# Mutating a minibinder against a Sphingopyxis PRC-barrel protein

The target is a PRC-barrel domain-containing protein from Sphingopyxis.

Target sequence: MRTIMLAALSATLLAACSDANEAAEDRLEKSAETSASVAGPVPAAFGLSEAELLNADIVGAEGKEVGDVAQVLRASDGKVDRLLVEVEGSNPDRYVELPILGLRTVVNGDDTDLATSLTRADLMAMPEVPLPKA

Starting binder: SPEDERFFQSALTQVYVVNPEVKEAYEEFKKKHGPDGFSEEDAAEFREQAEEFMDMYQENPDEAEKEFQEFIKEFLKERSQ

Here is the predicted structure of the unmutated complex.
């Protein structure tokens, strides 16, 4: 009797779940890039374009990166009011919404980053955002 | 809505960690309403009022931070009475 067949089935199920999450993250990334392309160089928040916001790191209270901007989110009136942030070093990837209220710009060479008073642990404690479905 | 609740919780967290007066106001809020006292109505109203600060944060962040923290404190106190 070949016990190896049961292990292969288990690996297939894990791969299927991982593929679903990966597809959702790919859709999120493409959506964010499309929105930034449509918006163009027009300032979206803090005098930065959506593309510049998507390239920004979130720098925490300790002066270290605590997350990356994954999406620029807008209120119903079309203004940017929050960012979708992937928390640094999370596994599985954890996304939280971070209101722009309380963020500040920090110039880092030719780039502009966003500073928060929060630590990485504070971000990990925030409500997780489920990724959008197709 | 779940989005409004996330917005409220995230905004409160940003201020709570740096402002002891807001922390105290939130503790009083919890005493009146219980540990599960946060409502969808409070979250929706908070988000609507908080949107007034968006432009201010981008133009004058030091002043905006002070005013937003006072707003949150007042918001919690009004609902604790």
């Amino acid at each position: 009797m070949r016990t190896i067949m049961l292990a292969a089935l288990s690996a297939t199920l894990l791969a299927a779940c991982s593929d679903a999450n990966e597809a959702a993250e790919d859709r999120l990334e493409k959506s964010a890039e499309t929105s930034a392309s449509v918006a163009g160089p027009v300032p979206a928040a803090f005098g930065l374009s959506e593309a510049e916001l998507l390239n920004a790191d979130i720098v925490g209270a300790e002066g270290k990166e605590v997350g990356d901007v994954a999406q620029v989110l807008r209120a119903s009136d079309g203004k940017v009011d929050r960012l979708l942030v992937e928390v640094e070093g999370s596994n599985p990837d954890r996304y939280v919404e971070l209101p722009i209220l309380g963020l500040r710009t920090v110039v880092n060479g030719d780039d502009t980053d966003l500073a928060t008073s929060l630590t990485r642990a504070d971000l990990m404690a925030m409500p997780e955002v489920p990724l959008p479905k197709a | 809505s779940p989005e409004d609740e996330r917005f409220f919780q995230s905004a409160l967290t940003q201020v709570y960690v740096v402002n002891p007066e807001v922390k105290e106001a939130y503790e009083e809020f919890k005493k009146k309403h219980g540990p599960d006292g946060f409502s969808e109505e409070d979250a929706a109203e908070f988000r609507e009022q908080a949107e007034e600060f968006m432009d201010m944060y981008q133009e004058n962040p030091d002043e905006a931070e002070k005013e937003f923290q006072e707003f949150i404190k007042e918001f919690l106190k009004e609902r604790s009475q």

All structures and effects described here were predicted by computation and judged at the binding interface, not measured.

## Step 1: P61L/D62K

In the binder's fourth helix, Pro61 rested against the target's Arg104 and hydrogen-bonded to it through its backbone, while Asp62 formed a salt bridge with the same arginine. Following P61L/D62K, the binder was predicted to bind much less tightly.

No reliable complex emerged. Placing a lysine beside an arginine probably turned attraction into repulsion, though losing the proline may also have mattered.

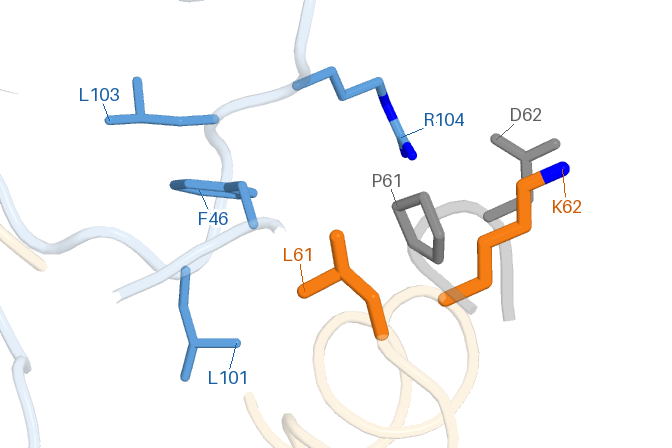
P61L/D62K near the target's Leu103 and Arg104, with old side chains in gray, new ones in orange and target residues in blue. The close-ups each come from a single predicted structure, whose polar contacts are dashed; the text goes by what most predictions agree on, which may be fewer bonds.

## Step 2: S10E/M54F

Ser10, in the binder's first helix, hydrogen-bonded to the backbone of target Glu97 and touched Pro99 and Met126. Met54, in the third helix, lay against the target's Asp81, Ile100 and Leu101. Introducing S10E/M54F brought a steep decline in predicted binding.

The binder's placement became uncertain. Glutamate may have been repelled by Glu97, or the rigid phenyl ring may have fitted poorly where methionine could bend.

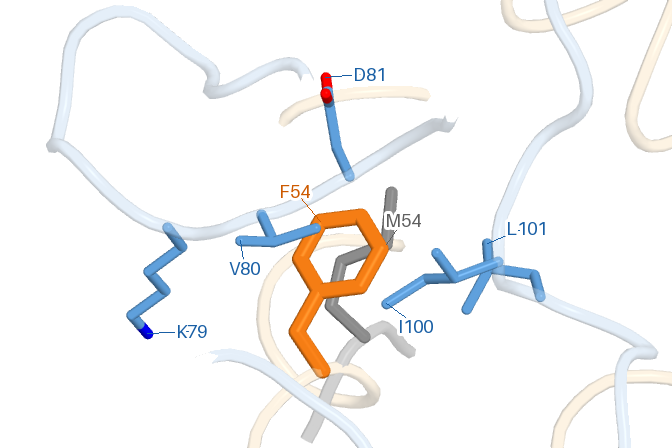
M54F beside the target's Asp81, Ile100 and Leu101.

## Step 3: T13I/Y57F

The binder's Thr13 touched target Met126, and its Tyr57 lay on target Leu101 and Gly102. In terms of predicted binding, T13I/Y57F was an improvement, and it became the running best.

Ile13 reached Ala125 as well as Met126, while Phe57 kept the tyrosine's partners. Binder Gln14 also gained packing and a backbone hydrogen bond with target Pro99. Each mutation removed a hydroxyl near nonpolar groups, which plausibly suited the surface, but their contributions could not be separated.

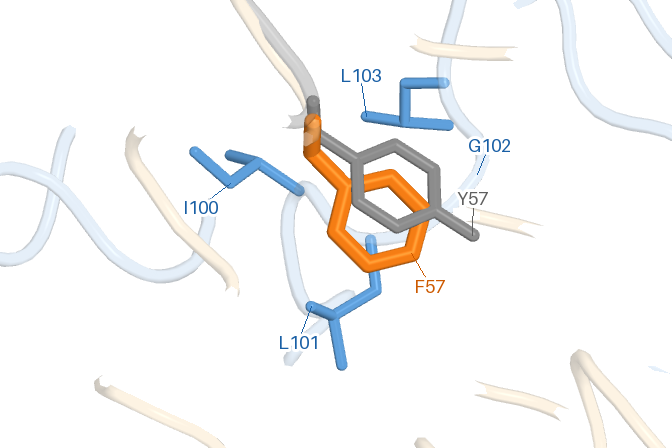
Y57F against the target's Leu101 and Gly102.

## Step 4: E3D/R6I

In the binder's first helix, Glu3 paired with target Arg82 while sitting near the like-charged Glu97. Binder Arg6 formed a salt bridge with Glu97 and lay across Pro127 and Val129. Following E3D/R6I, modelled binding was far weaker than for the running best.

The shorter Asp3 held no lasting contact. Ile6 touched Glu97 and Pro127 but offered no charge, and packing loosened further along the helix. The lost charge pairing was a likely cause.

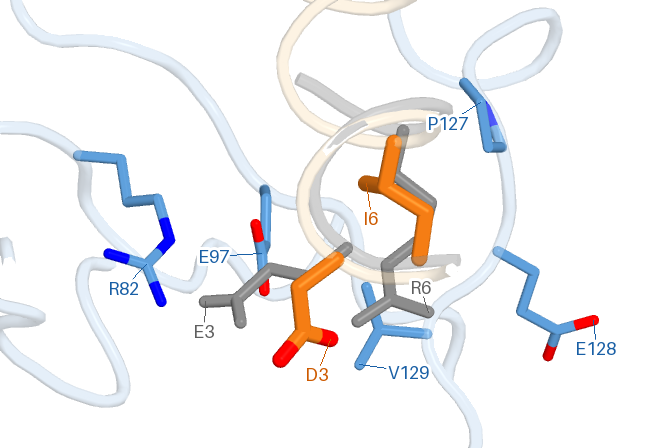
E3D/R6I near the target's Arg82, Glu97 and Pro127.

## Step 5: Q14L/V17T

The binder's Gln14 nestled against target Leu98, Pro99 and Leu118, hydrogen-bonding to the backbones of Pro99 and Leu101. Binder Val17 also touched Leu118. Introducing Q14L/V17T gave a decline in computed binding.

Leu14 kept contact with Pro99 and Leu118 but could not make the side-chain hydrogen bonds, and Thr17 only grazed Leu118 and Asp122. Either loss could have been responsible. Even a greasy patch can expose backbone groups that need a polar partner.

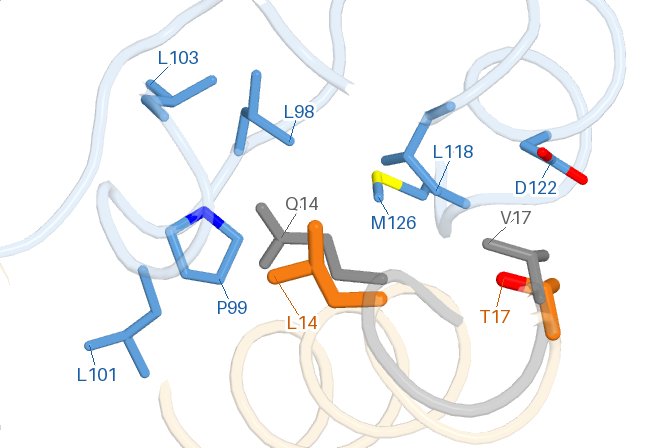
Q14L/V17T near the target's Leu98, Pro99, Leu101 and Leu118.

## Step 6: Q58R/F68N

Binder Gln58 touched the target's Ala45, Phe46 and Ile100 and hydrogen-bonded to the Phe46 backbone. Phe68, in the binder's fourth helix, covered target Leu101. For predicted binding, Q58R/F68N was a long step backward from the running best.

The complex could not be modelled with confidence. Arginine may have crowded the glutamine's site, or the small, polar asparagine may have left Leu101 poorly covered.

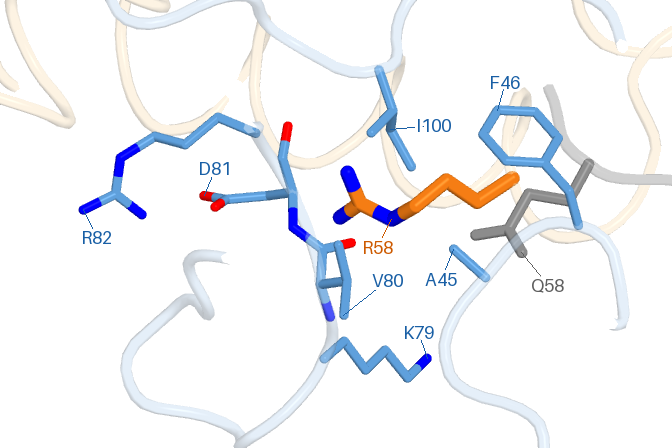
Q58R near the target's Ala45, Phe46 and Ile100, with the variant laid onto the earlier design's pose.

## Step 7: A11M

Ala11, in the binder's first helix, only brushed the target's Pro99 and Leu101. Following A11M, the binder was expected to hold the target less tightly.

Met11 did settle against both residues, and binder Phe57 gained contacts. However, binder Gln14 lost its packing against Pro99, and binder Met54 against Ile100. The extra bulk seemed to displace neighbors that already fitted well.

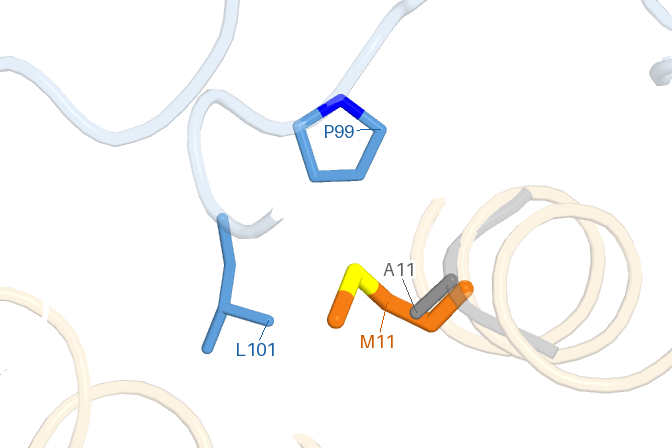
A11M beside the target's Pro99 and Leu101.

## Step 8: R6A

The binder's Arg6, which paired with target Glu97 and lay on Pro127 and Val129, was trimmed to alanine. Introducing R6A produced a sharp drop in predicted binding.

No dependable binding arrangement remained. Because this mutation stood alone, it singled out Arg6 as important, probably for both its charged tip and its long aliphatic stem.

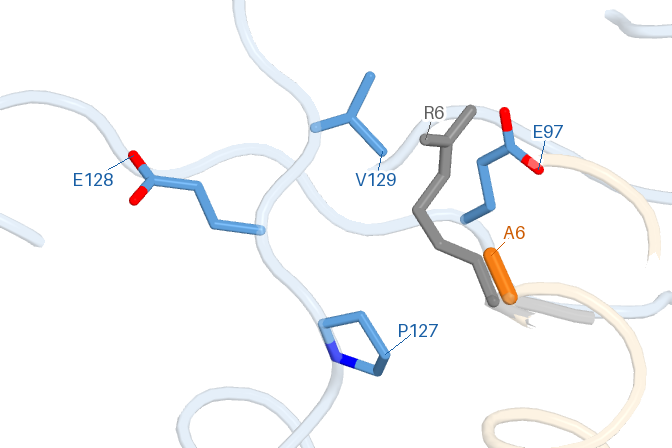
R6A near the target's Glu97, Pro127 and Val129.

## Step 9: M54I/F57Q

In the binder's third helix, Met54 touched target Asp81, Ile100 and Leu101, and Phe57 touched target Leu101 and Gly102. In modelled binding, M54I/F57Q was a gain over the running best, and it was carried forward.

Ile54 kept the methionine's partners. Gln57 stayed against Leu101 and added a hydrogen bond to the Ile100 backbone, while binder Phe53 came into contact with Leu101. An amide can satisfy exposed backbone in a way a phenyl ring cannot, which may have helped, though isoleucine could share the credit.

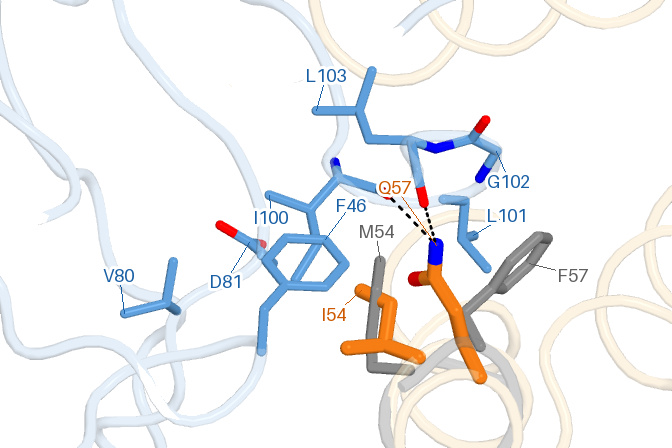
M54I/F57Q beside the target's Asp81, Ile100, Leu101 and Gly102.

## Step 10: S10Y/R47W

Binder Ser10 sat against target Pro99 and Met126, bonded to the Glu97 backbone. Binder Arg47 formed a salt bridge with target Asp81, near the like-charged Arg82. Following S10Y/R47W, the binder was predicted to bind far more weakly.

Tyr10 merely skimmed Pro127, and Trp47 hardly reached Asp81. Binder Arg6 also lost its salt bridge, and both it and Gln9 left Pro127. Together with step 2, this suggested little room at position 10, although serine was never replaced alone.

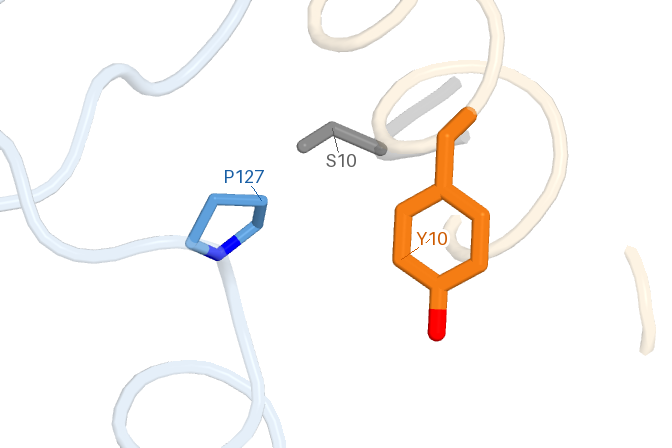
S10Y near the target's Pro127, with the old binder laid onto the new pose.

## Step 11: R6E/Q57S

The binder's Arg6 paired with target Glu97, and its Gln57 bonded to the target's Ile100 backbone while touching Leu101. Introducing R6E/Q57S led to a large decline in computed binding.

Glu6 now faced Glu97 with the same charge. Ser57 still touched Leu101 but lacked the hydrogen bond. Given step 8, losing the arginine could have been enough, leaving the serine's cost unclear.

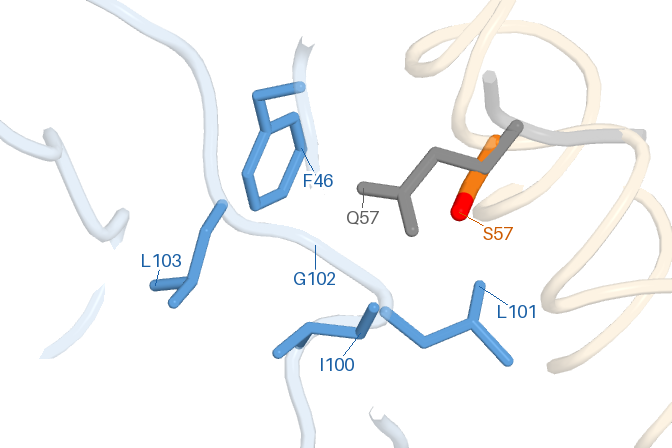
Q57S near the target's Ile100, Leu101 and Gly102.

## Step 12: E51N/E65V

Binder Glu51 sat near the like-charged target Asp77, and binder Glu65 formed a salt bridge with target Arg104. In terms of predicted binding, E51N/E65V was neither a clear gain nor a clear loss, so the running best stayed.

Asn51 lightly touched Ala75 and Asp81, and Val65 grazed Gly102. Relief from repulsion may have offset the lost salt bridge, or neither interaction mattered much.

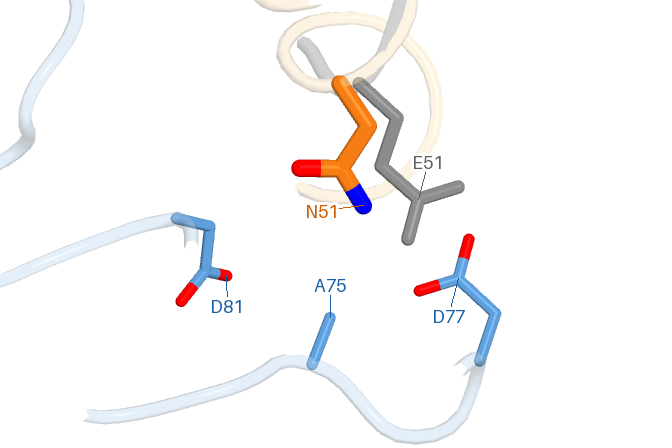
E51N near the target's Ala75, Asp77 and Asp81.

## Step 13: D4N

Asp4, in the binder's first helix, had no persistent contact with the target. Following D4N, the binder was predicted to bind more tightly, and this became the running best.

Asn4 made no lasting contact either, although binder Gln57 gained a hydrogen bond to the backbone of target Gly102. Shedding a negative charge might suit this acidic target, but the local contacts did not explain the gain.

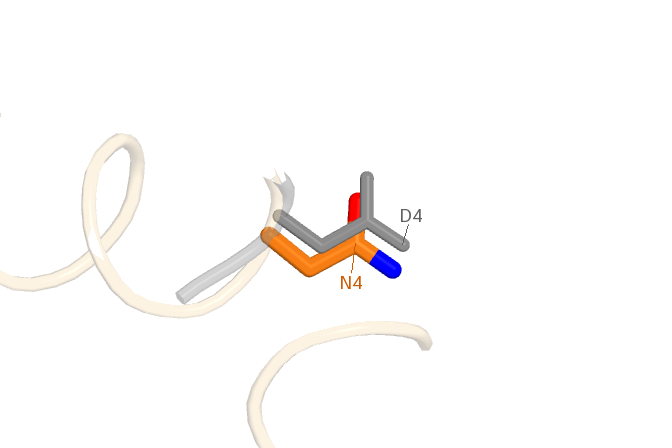
D4N, with no target residue close enough to be drawn.

## Step 14: R47E

Arg47, in the binder's third helix, paired with target Asp81 while lying near target Arg82. Introducing R47E caused a large fall in modelled binding.

Glu47 swapped these relationships, pairing with Arg82 and sitting unfavorably near Asp81. Binder Gln14 also lost its hydrogen bond to target Pro99. The salt bridges were apparently not interchangeable, and pairing with Asp81, also lost with tryptophan in step 10, seemed the more valuable.

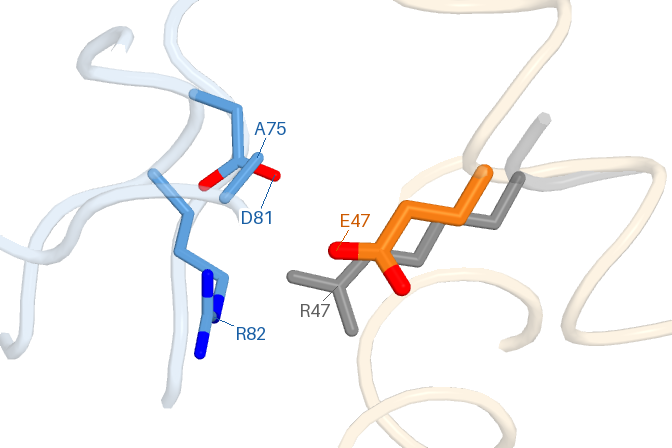
R47E beside the target's Asp81 and Arg82.

## Step 15: A11M/F68N

Binder Ala11 made only glancing contact with target Pro99, and binder Phe68 rested on target Leu101. In predicted binding, A11M/F68N was a major setback relative to the running best.

Met11 pressed against Pro99 and Leu101, while binder Gln14 lost its hold on Pro99. Asn68 had no stable contact. The decline exceeded that for A11M alone in an earlier design, suggesting that losing the aromatic ring added to the cost.

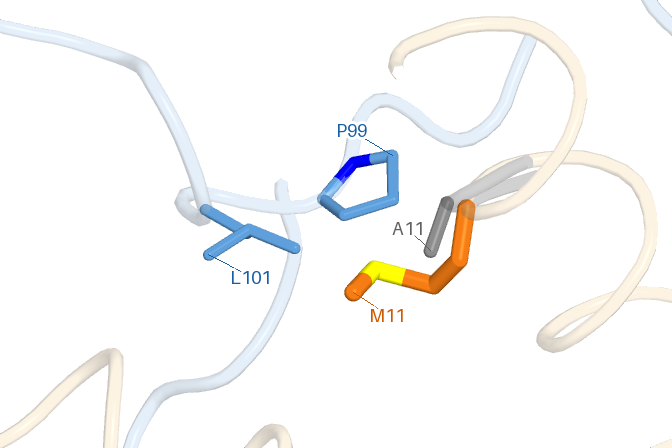
A11M near the target's Pro99 and Leu101, with the old binder laid onto the new pose.

## Step 16: Y16K/A43Y

Neither Tyr16, in the binder's first helix, nor Ala43, in its third, consistently touched the target. Following Y16K/A43Y, the binder was expected to bind more tightly, and both mutations were kept.

The new side chains also stayed off the interface. Binder Glu51 regained contact with target Asp81 and was no longer close to Asp77. A subtle repositioning or the added positive charge may have helped, but the contacts gave no firm explanation.

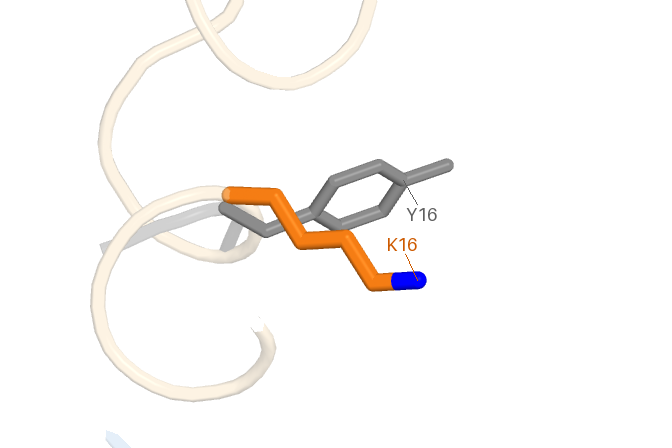
Y16K, with no target residue near enough to be drawn.

## Step 17: R6T/F7V

Binder Arg6 paired with target Glu97 and touched Pro127, while binder Phe7 lay on target Pro99. Introducing R6T/F7V resulted in a steep loss of predicted binding, and the running best stayed.

Thr6 touched Glu97 without a salt bridge, and Val7 contacted Arg82 instead of Pro99. Binder Gln14 lost its packing against Leu98 and its hydrogen bond to Pro99. As in every other replacement of Arg6, the missing arginine was a likely cause, which obscured the valine's effect.

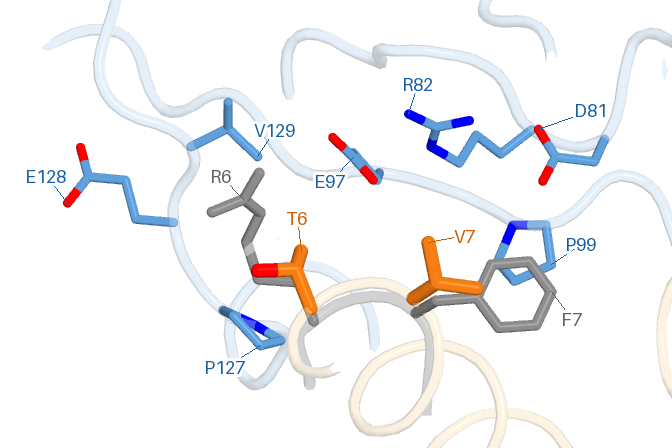
R6T/F7V near the target's Arg82, Glu97, Pro99 and Pro127.

## The resulting design

The best design came from step 16 and carried D4N/T13I/Y16K/A43Y/M54I/Y57Q relative to the start. It was predicted to bind far better than the starting binder, with a confidently modelled interface.

Final binder: SPENERFFQSALIQVKVVNPEVKEAYEEFKKKHGPDGFSEEDYAEFREQAEEFIDMQQENPDEAEKEFQEFIKEFLKERSQ

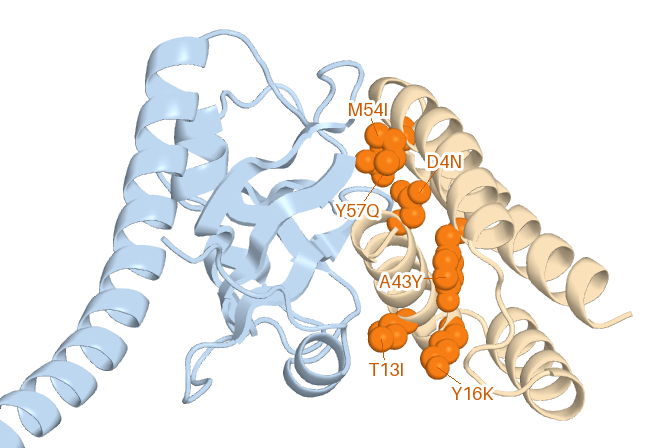
The final complex, with the target in pale blue, the binder in pale orange and the side chains that differ from the start as orange spheres.

## What this target wants from a binder

The predictions favored arginines at binder positions 6 and 47, paired with the target's Glu97 and Asp81. Single mutations supported both. Acidic residues at binder positions 62 and 65 met target Arg104, although Glu65 appeared replaceable.

Around the target's stretch from Glu97 to Gly102, the favored designs combined nonpolar packing with hydrogen bonds to the backbone. The binder's Ser10, Gln14 and Gln57 supplied the bonds, while its Phe7, Phe53, Ile54 and Phe68 covered Pro99, Ile100 and Leu101. Nearby, binder Ile13 and Val17 covered target Met126 and Leu118. Most of this evidence came from paired mutations or from contacts alone, so individual preferences were less certain.

The predictions argued against removing Arg6, reversing the charge at position 47 and adding bulk at position 11. More tentatively, they disfavored large residues at position 10, lysine at 62, and the loss of Gln14 or Phe68. Mutations off the interface that made the binder less negative accompanied predicted gains, though the reason remained unclear.